Scientist: The surface this nanobody covers is mostly helical, with strands and a loop alongside. It belongs to a metallophosphoesterase from Bacillales.

Target: MLTKEKILLDSKVVQKPGNIVSDMDGEKVMLNIDNGNYYNLGEIGGVIWEMIKEPISIERLIYMLMEEFDVEKKDCESHLISFLTNLSSECLIEVLNR

Starting nanobody: QLQLVETGGGLVKPGGSLRLSCVVSGFDVVSNEMAWVRQAPGKELEWVSSIIALFKRTYYEDSVKGRFTISTDNAKNTLYLQMSSLKPEDTAVYYCARLIFVLGRIDYWGQGTQVTVSS

Computed backbone of the complex, before any changes:
């Protein structure tokens, strides 16, 4: 499934339902029950996944990650956009543009 | 265009050391998940190590833990694999790769560099 929605700083994202998540030594592995695919979110991706249980803006996600980690804003934004774009292209999250 | 170029392979005796380098152009190593993977003759591709340099997280397969060190020089946009205590079973072509977040598949990789560990 392909998506063409852009993820912008003021976009909000949220988990879609229908995933079974296992915590394996601090990393999250996820099974989507609709498509049968396994996804390895990893350690950092697992942290991000927990932050998007409720709708949240990309800008706020960046601040939360910078608070927890010693990272520069530009690099954090680049990482986060790439990660979320891949989740969106797999239909694992909903992107809410306004 | 995206390019990953590995160097540093060679022939080394058991117990020896090598440092592999991968110069990257077209994207920043710091904000991506980068990996070393290897393929021994007649074997499937095997993940060796990965790094998410932005968050200072490194990961190793069990058989290389304590012997190999993955690192980056972000200013030179270069990925490294420092290999020590090399064993014959480490013999393989080593590839520098970028992993797609979430999917864990390789979307870009280099031509590889041969590492041969033999008496």
């Amino acid at each position: 499934m392909l998506t063409k929605e852009k993820i912008l700083l003021d976009s909000k994202v949220v988990q879609k339902p229908g995933n079974i998540v296992s915590d394996m030594d601090g990393e999250k592995v996820m099974l989507n029950i609709d498509n049968g695919n396994y996804y390895n979110l990893g350690e950092i991706g697992g942290v991000i996944w927990e932050m998007i249980k409720e709708p949240i803006s990309i800008e706020r996600l960046i601040y939360m990650l910078m608070e927890e980690f010693d990272v520069e804003k530009k690099d954090c934004e680049s990482h986060l956009i790439s990660f979320l774009t891949n989740l969106s292209s797999e239909c694992l999250i909903e992107v809410l543009n306004r | 265009q995206l390019q990953l170029v590995e160097t540093g392979g060679g022939l080394v005796k058991p117990g020896g050391s090598l440092r592999l380098s991968c110069v990257v152009s077209g994207f920043d190593v710091v904000s991506n998940e980068m990996a070393w993977v290897r393929q021994a003759p007649g074997k499937e591709l095997e993940w060796v190590s990965s790094i998410i340099a932005l968050f200072k997280r490194t990961y190793y397969e069990d058989s290389v833990k304590g012997r190999f060190t993955i690192s980056t020089d972000n200013a030179k946009n270069t990925l490294y694999l420092q290999m020590s205590s090399l064993k014959p079973e480490d013999t393989a072509v080593y590839y520098c790769a970028r992993l797609i977040f979430v999917l864990g598949r390789i979307d870009y990789w280099g031509q590889g560099t041969q590492v041969t560990v033999s008496s």

Colleague: All structures and binding effects here are computed estimates that experiments would have to confirm. Numbering is sequential along each chain, with no antibody scheme.

Scientist: Take F55L, in CDR2. Is predicted binding stronger or weaker?

Colleague: Far weaker than the start. The binder's Phe55 nestles among the target's Ile44, Phe69, Val71 and His79, while the leucine variant has no reliable placement. Leucine is also hydrophobic, so the ring's size or flatness probably matters.

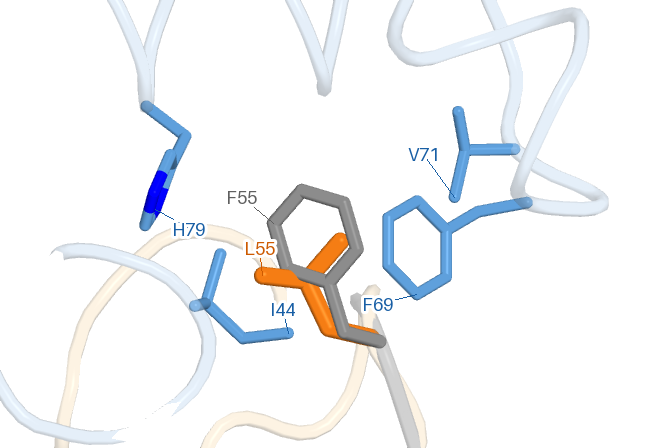
F55L overlaid on the earlier pose, with the old side chain gray, the new one orange and target Ile44, Phe69, Val71 and His79 blue. Only one of the repeated predictions is pictured each time, with dashes for its possible hydrogen bonds; the text goes by what most predictions agree on, which may be fewer bonds.

Scientist: What does R57H, also in CDR2, do to predicted affinity?

Colleague: Lowers it sharply. Arginine forms a salt bridge with target Glu43 and rests against Ile44. With histidine, the binder's position is uncertain. Shorter and mostly uncharged, it presumably cannot replace that bridge.

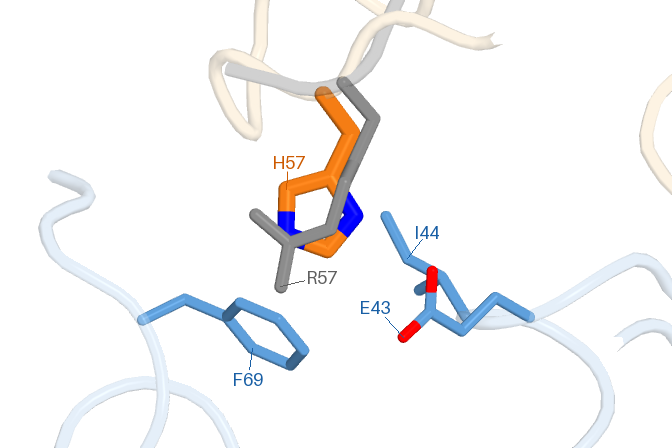
R57H beside target Glu43, Ile44 and Phe69.

Scientist: Consider F101Q, in CDR3. Does it raise, lower or preserve modelled binding?

Colleague: Roughly preserves it, so the start stands. Phenylalanine lies against target His79, Ser82 and Phe83. Glutamine loses Ser82 but hydrogen-bonds to His79, and the backbone bond to target Asn86 survives. The new bond may offset the losses, which include binder Val102's backbone bond to target Asn40.

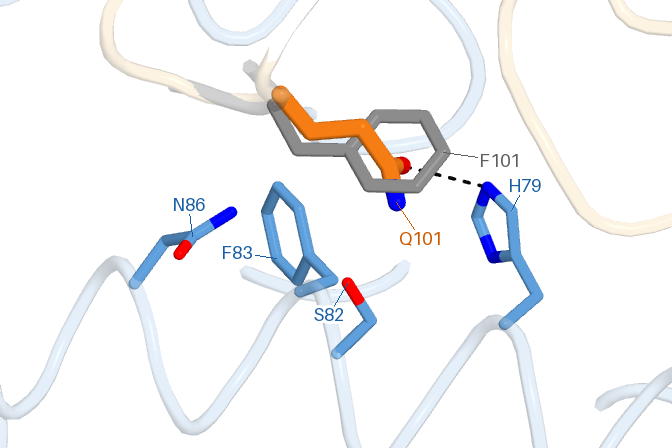
F101Q with target His79, Ser82, Phe83 and Asn86.

Scientist: How would you classify the computed effect of neighbouring V102Q: enhancing, neutral or detrimental?

Colleague: Strongly detrimental. Valine contacts target Tyr39, Leu41, Phe83, Asn86 and Leu87. Glutamine instead hydrogen-bonds to the target backbone at Glu43, Ile44 and Gly45, while binder Phe101 and Leu103 lose contacts. A long polar side chain seems to displace the loop from this largely hydrophobic patch.

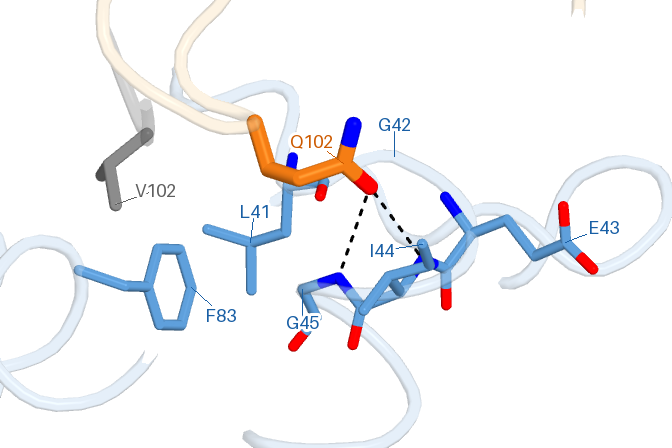
V102Q, with the old binder overlaid on the new pose, near target Leu41, Glu43, Ile44, Gly45 and Phe83.

Scientist: With S31D, in CDR1, is binding expected to be stronger or weaker?

Colleague: Much weaker. Serine hydrogen-bonds to target Ser78 and touches His79, whereas the aspartate variant has no dependable pose. Repulsion from the target's nearby Asp75 is a plausible cause.

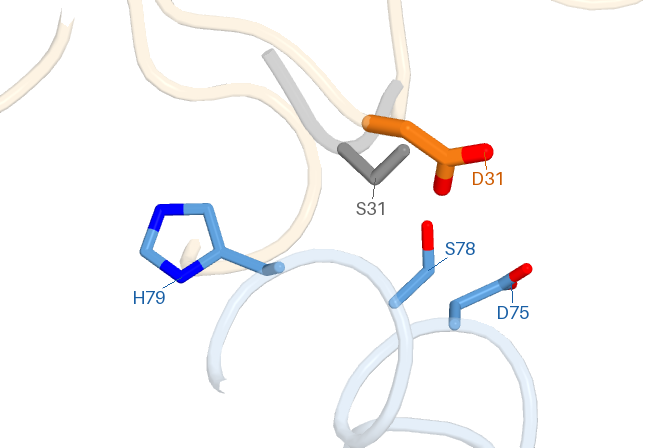
S31D beside target Asp75, Ser78 and His79.

Scientist: What does F55T do to computed affinity?

Colleague: Lowers it greatly, leaving no convincing bound arrangement. Threonine is small and partly polar, probably a poor replacement for a ring reaching target Ile44, Phe69, Val71 and His79.

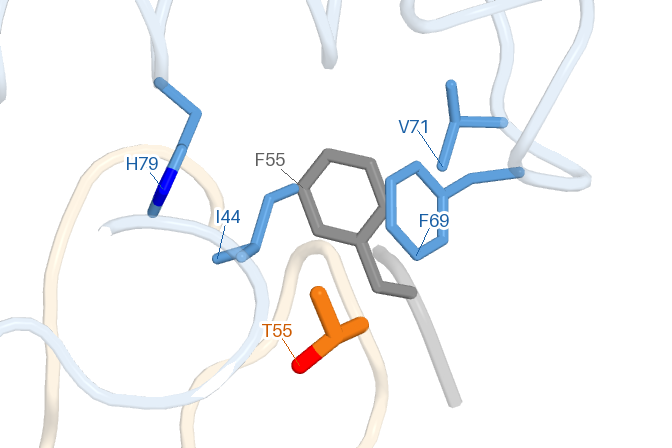
F55T among target Ile44, Phe69, Val71 and His79.

Scientist: Consider F55I. Does it raise, lower or preserve predicted binding?

Colleague: Lowers it steeply, again without a trustworthy pose. Isoleucine is nonpolar, but its branched shape apparently cannot reproduce the ring's fit against those same target residues.

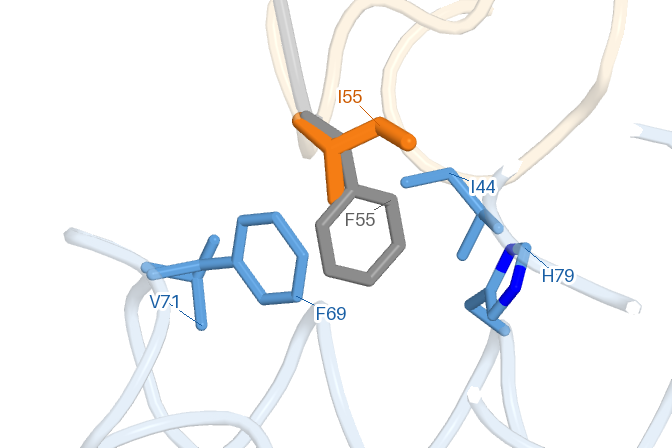
F55I overlaid on the earlier pose, with target Ile44, Phe69, Val71 and His79.

Scientist: Is V102G predicted to be enhancing, neutral or detrimental?

Colleague: Enhancing, and this becomes the best design so far. Glycine gives up valine's packing and its backbone bond to target Asn40, only grazing that patch. Elsewhere, binder Ile52 gains contact with target Ile44, binder Phe55 reaches target Cys76, and binder Lys56 forms a salt bridge with target Asp70. Some contacts go, including binder Ser31's bond to target Ser78. Removing the side chain may let the whole nanobody settle differently.

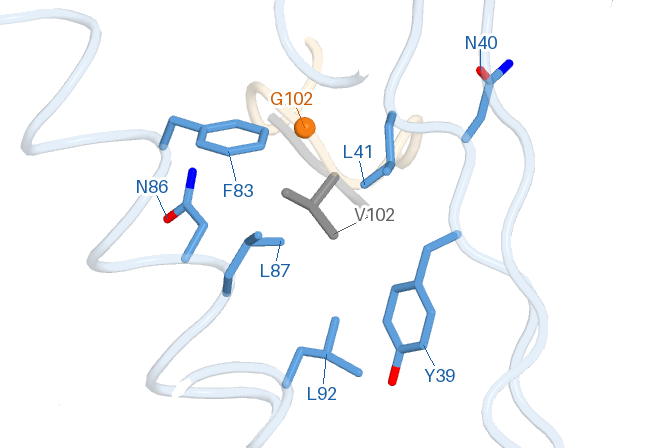
V102G near target Tyr39, Asn40, Leu41, Phe83, Asn86 and Leu87.

Scientist: Add F101L to that design. Stronger or weaker in the predictions?

Colleague: Stronger, so it is carried forward with V102G. Phenylalanine here touches target Ile44, His79 and Phe83. Leucine keeps the latter two and the backbone bond to target Asn86, while binder Leu54 loses target His79. The contacts alone don't explain the gain.

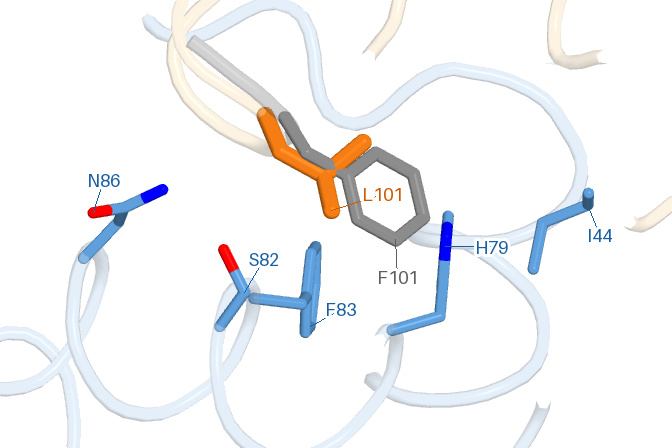
F101L with target Ile44, His79, Ser82, Phe83 and Asn86.

Scientist: What does G104P, further along CDR3, do to modelled affinity?

Colleague: Lowers it a great deal. Either residue only brushes target Asn40. Elsewhere, binder Ser31 and Leu54 gain contacts, while binder Arg57 loses packing against target Phe69, and binder Tyr59 against target Glu43. Those mixed shifts explain little, but proline may restrict a backbone shape that glycine allows.

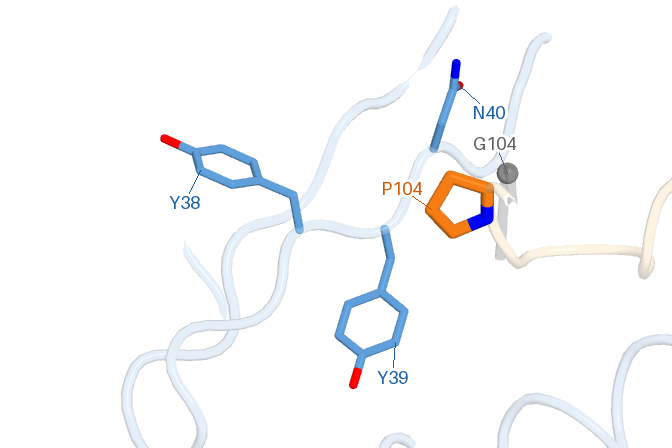
G104P beside target Tyr38, Tyr39 and Asn40.

Scientist: Consider L99I, near the start of CDR3. Is binding expected to rise, fall or hold?

Colleague: It holds about level, and Leu99 stays. Neither side chain makes lasting contact with the target, so exchanging similar hydrophobic residues plausibly matters little, despite some contact shifts elsewhere.

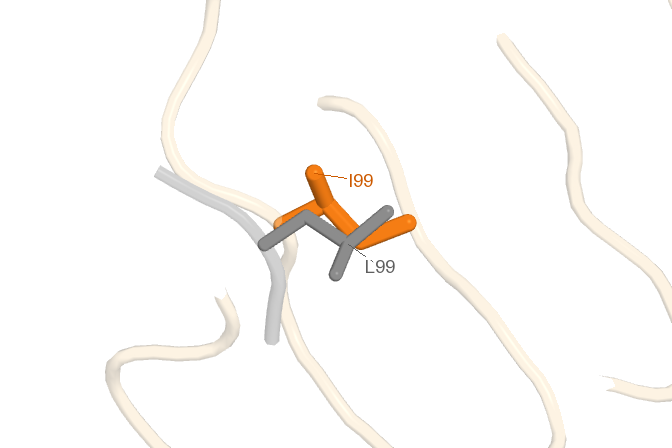
L99I, with no target residue close enough to be drawn.

Scientist: How would you classify F55D's computed effect?

Colleague: Severely detrimental. The ring's contacts, which now include target Cys76, give way to an uncertain pose. Aspartate removes the aromatic surface and brings a charge to a mostly nonpolar site, where shedding water is likely costly.

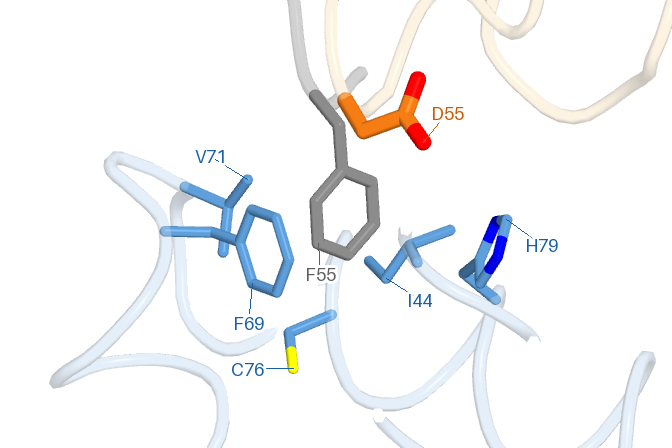
F55D among target Ile44, Phe69, Val71, Cys76 and His79.

Scientist: Does Y59V, in CDR2, make predicted binding stronger or weaker?

Colleague: Weaker. Tyrosine leans on target Glu43 and hydrogen-bonds to it, whereas valine merely skims target Glu27. It probably lacks both the reach and the hydroxyl that engage Glu43.

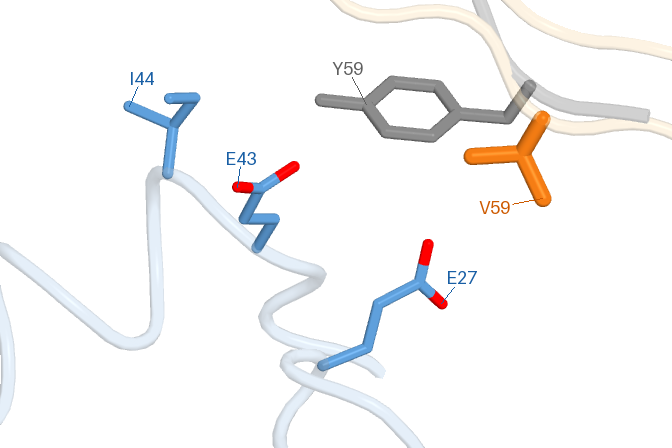
Y59V with target Glu27, Glu43 and Ile44.

Scientist: What does G102I do to expected affinity?

Colleague: Lowers it, so glycine stays. Isoleucine restores valine's former packing and the backbone bond to target Asn40, yet binder Ile100 and Leu103 both lose target Asn86. Bulk here seems to cost the neighbours their fit, so more contact at one position need not help the whole interface.

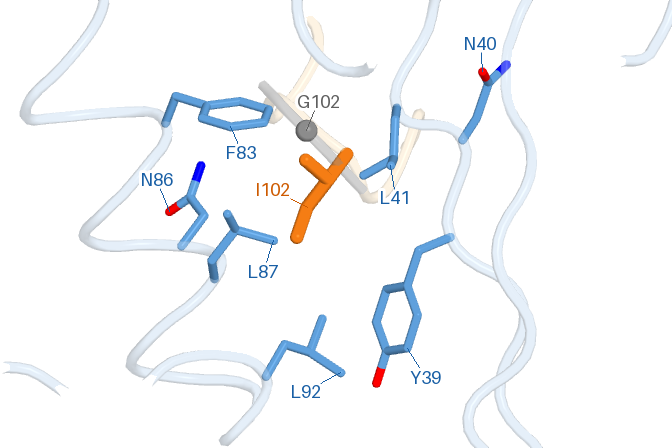
G102I near target Tyr39, Asn40, Leu41, Phe83, Asn86 and Leu87.

Scientist: Consider S31V. Does it raise, lower or preserve computed binding?

Colleague: Raises it, and it joins V102G and F101L in the best design so far. Serine at this stage has no stable contact. Valine sits against target Asp75 and Ser78, and its backbone hydrogen-bonds to His79. Binder Leu54 also regains target Val71 and His79, and binder Arg57 regains target Ile44. A compact, uncharged side chain may suit this helix by adding packing without aspartate's repulsion.

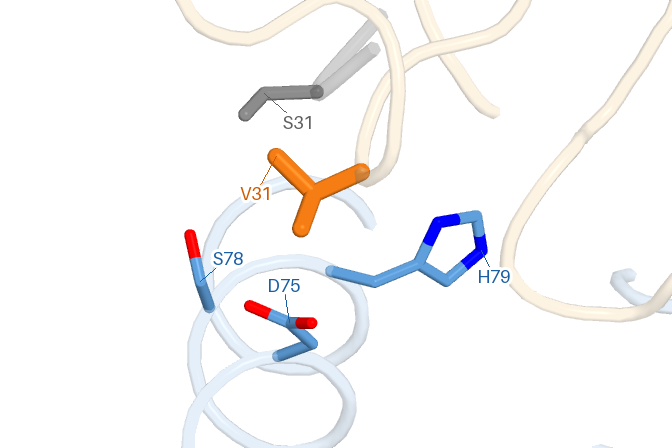
S31V beside target Asp75, Ser78 and His79.

Scientist: Is the modelled effect of L103E, in CDR3, enhancing, neutral or detrimental?

Colleague: Highly detrimental. Leucine lies across target Tyr39, Asn86 and Glu90, while the glutamate variant cannot be placed with confidence. It probably sacrifices nonpolar packing and sets like charges together at Glu90.

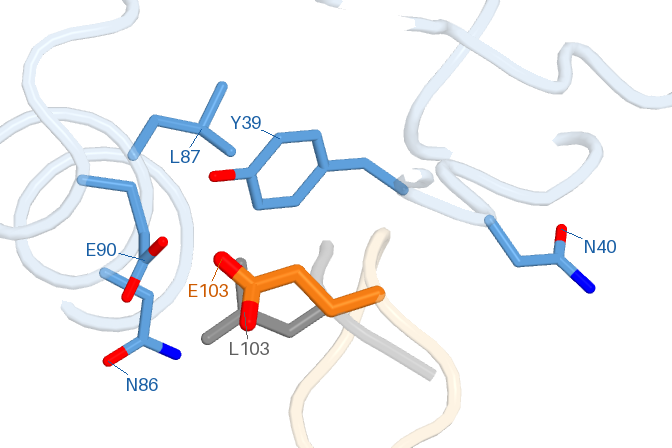
L103E overlaid on the earlier pose, with target Tyr39, Asn86 and Glu90.

Scientist: With V30I, in CDR1, is predicted binding stronger or weaker?

Colleague: Neither; about equal, and valine is kept. Both residues make only glancing contact with target Asp75, so the extra carbon appears to have little to engage.

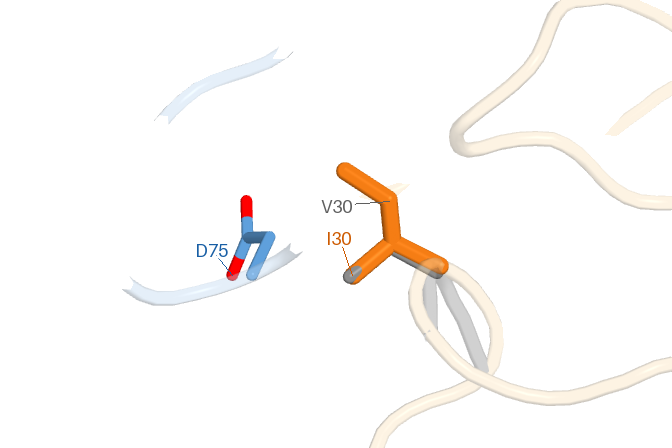
V30I beside target Asp75.

Scientist: What does F55L do to computed affinity in the best design so far?

Colleague: Lowers it sharply, as in the earlier trial. Phenylalanine still fits among target Ile44, Phe69, Val71 and His79, and leucine again leaves the pose unresolved. The substitutions carried forward don't appear to make the ring dispensable.

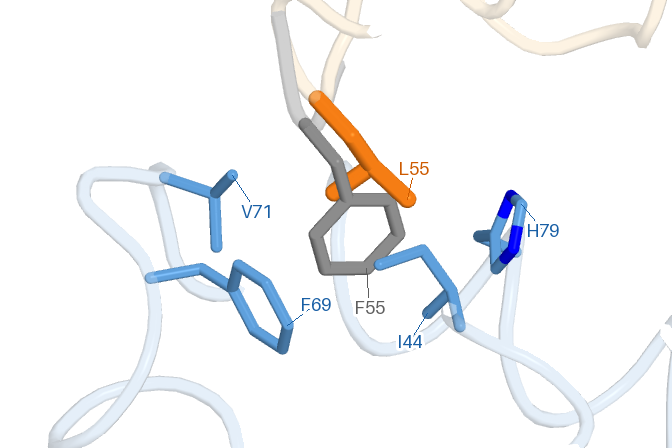
F55L among target Ile44, Phe69, Val71 and His79.

Scientist: Consider R105G, in CDR3. Does it raise, lower or preserve predicted binding?

Colleague: Essentially preserves it, and arginine is retained. Glycine loses the salt bridge to target Glu90, and binder Ile100 loses target Asn86. That bridge may contribute little, as can happen when water competes for the charges.

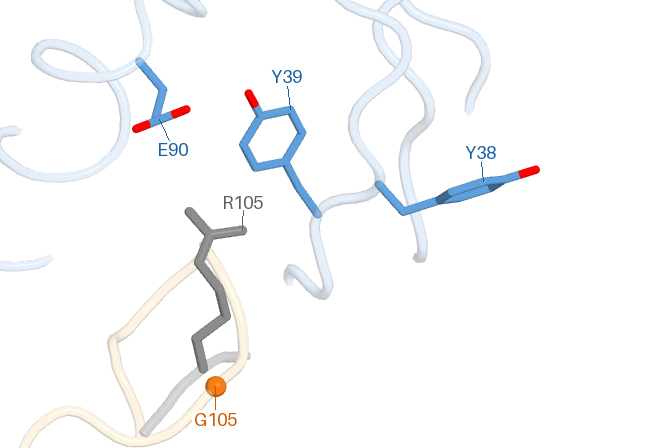
R105G near target Tyr38, Tyr39 and Glu90.

Scientist: Which design ranks best overall?

Colleague: The one carrying S31V, F101L and V102G. Its predicted binding is far better than the start's, and its interface is modelled with confidence.

Final nanobody: QLQLVETGGGLVKPGGSLRLSCVVSGFDVVVNEMAWVRQAPGKELEWVSSIIALFKRTYYEDSVKGRFTISTDNAKNTLYLQMSSLKPEDTAVYYCARLILGLGRIDYWGQGTQVTVSS

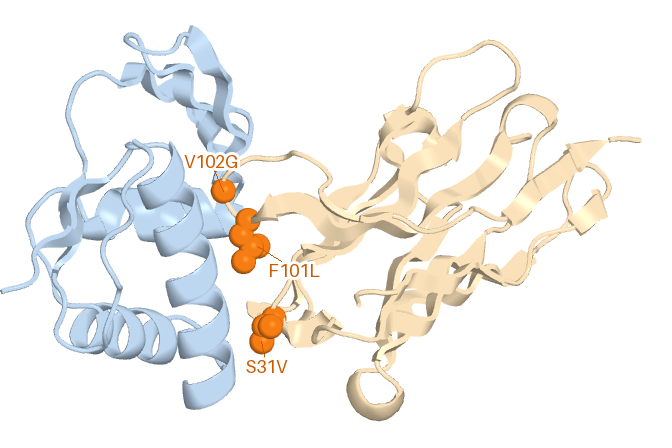
The whole final complex, with the target pale blue, the binder pale orange and the side chains that differ from the start as orange spheres.

Scientist: So what does this target want from a binder?

Colleague: In CDR2, the predictions favor Phe55's ring against target Ile44, Phe69, Val71 and His79, supported by the binder's nonpolar Ile52 and Leu54. They also favor Arg57 and Tyr59, which offer target Glu43 a positive charge and a hydrogen bond. In CDR1, they prefer valine at 31, against target Asp75 and Ser78.

In CDR3, they favor leucine at 101 against target His79 and Phe83, leucine at 103 across target Tyr39, Asn86 and Glu90, and glycines at 102 and 104. Binder positions 30, 99 and 105 each tolerate the one substitution tried.

The predictions argue against acidic residues at binder positions 31, 55 and 103, aliphatic or small polar replacements for Phe55, histidine at 57, valine at 59, bulk at 102 and proline at 104.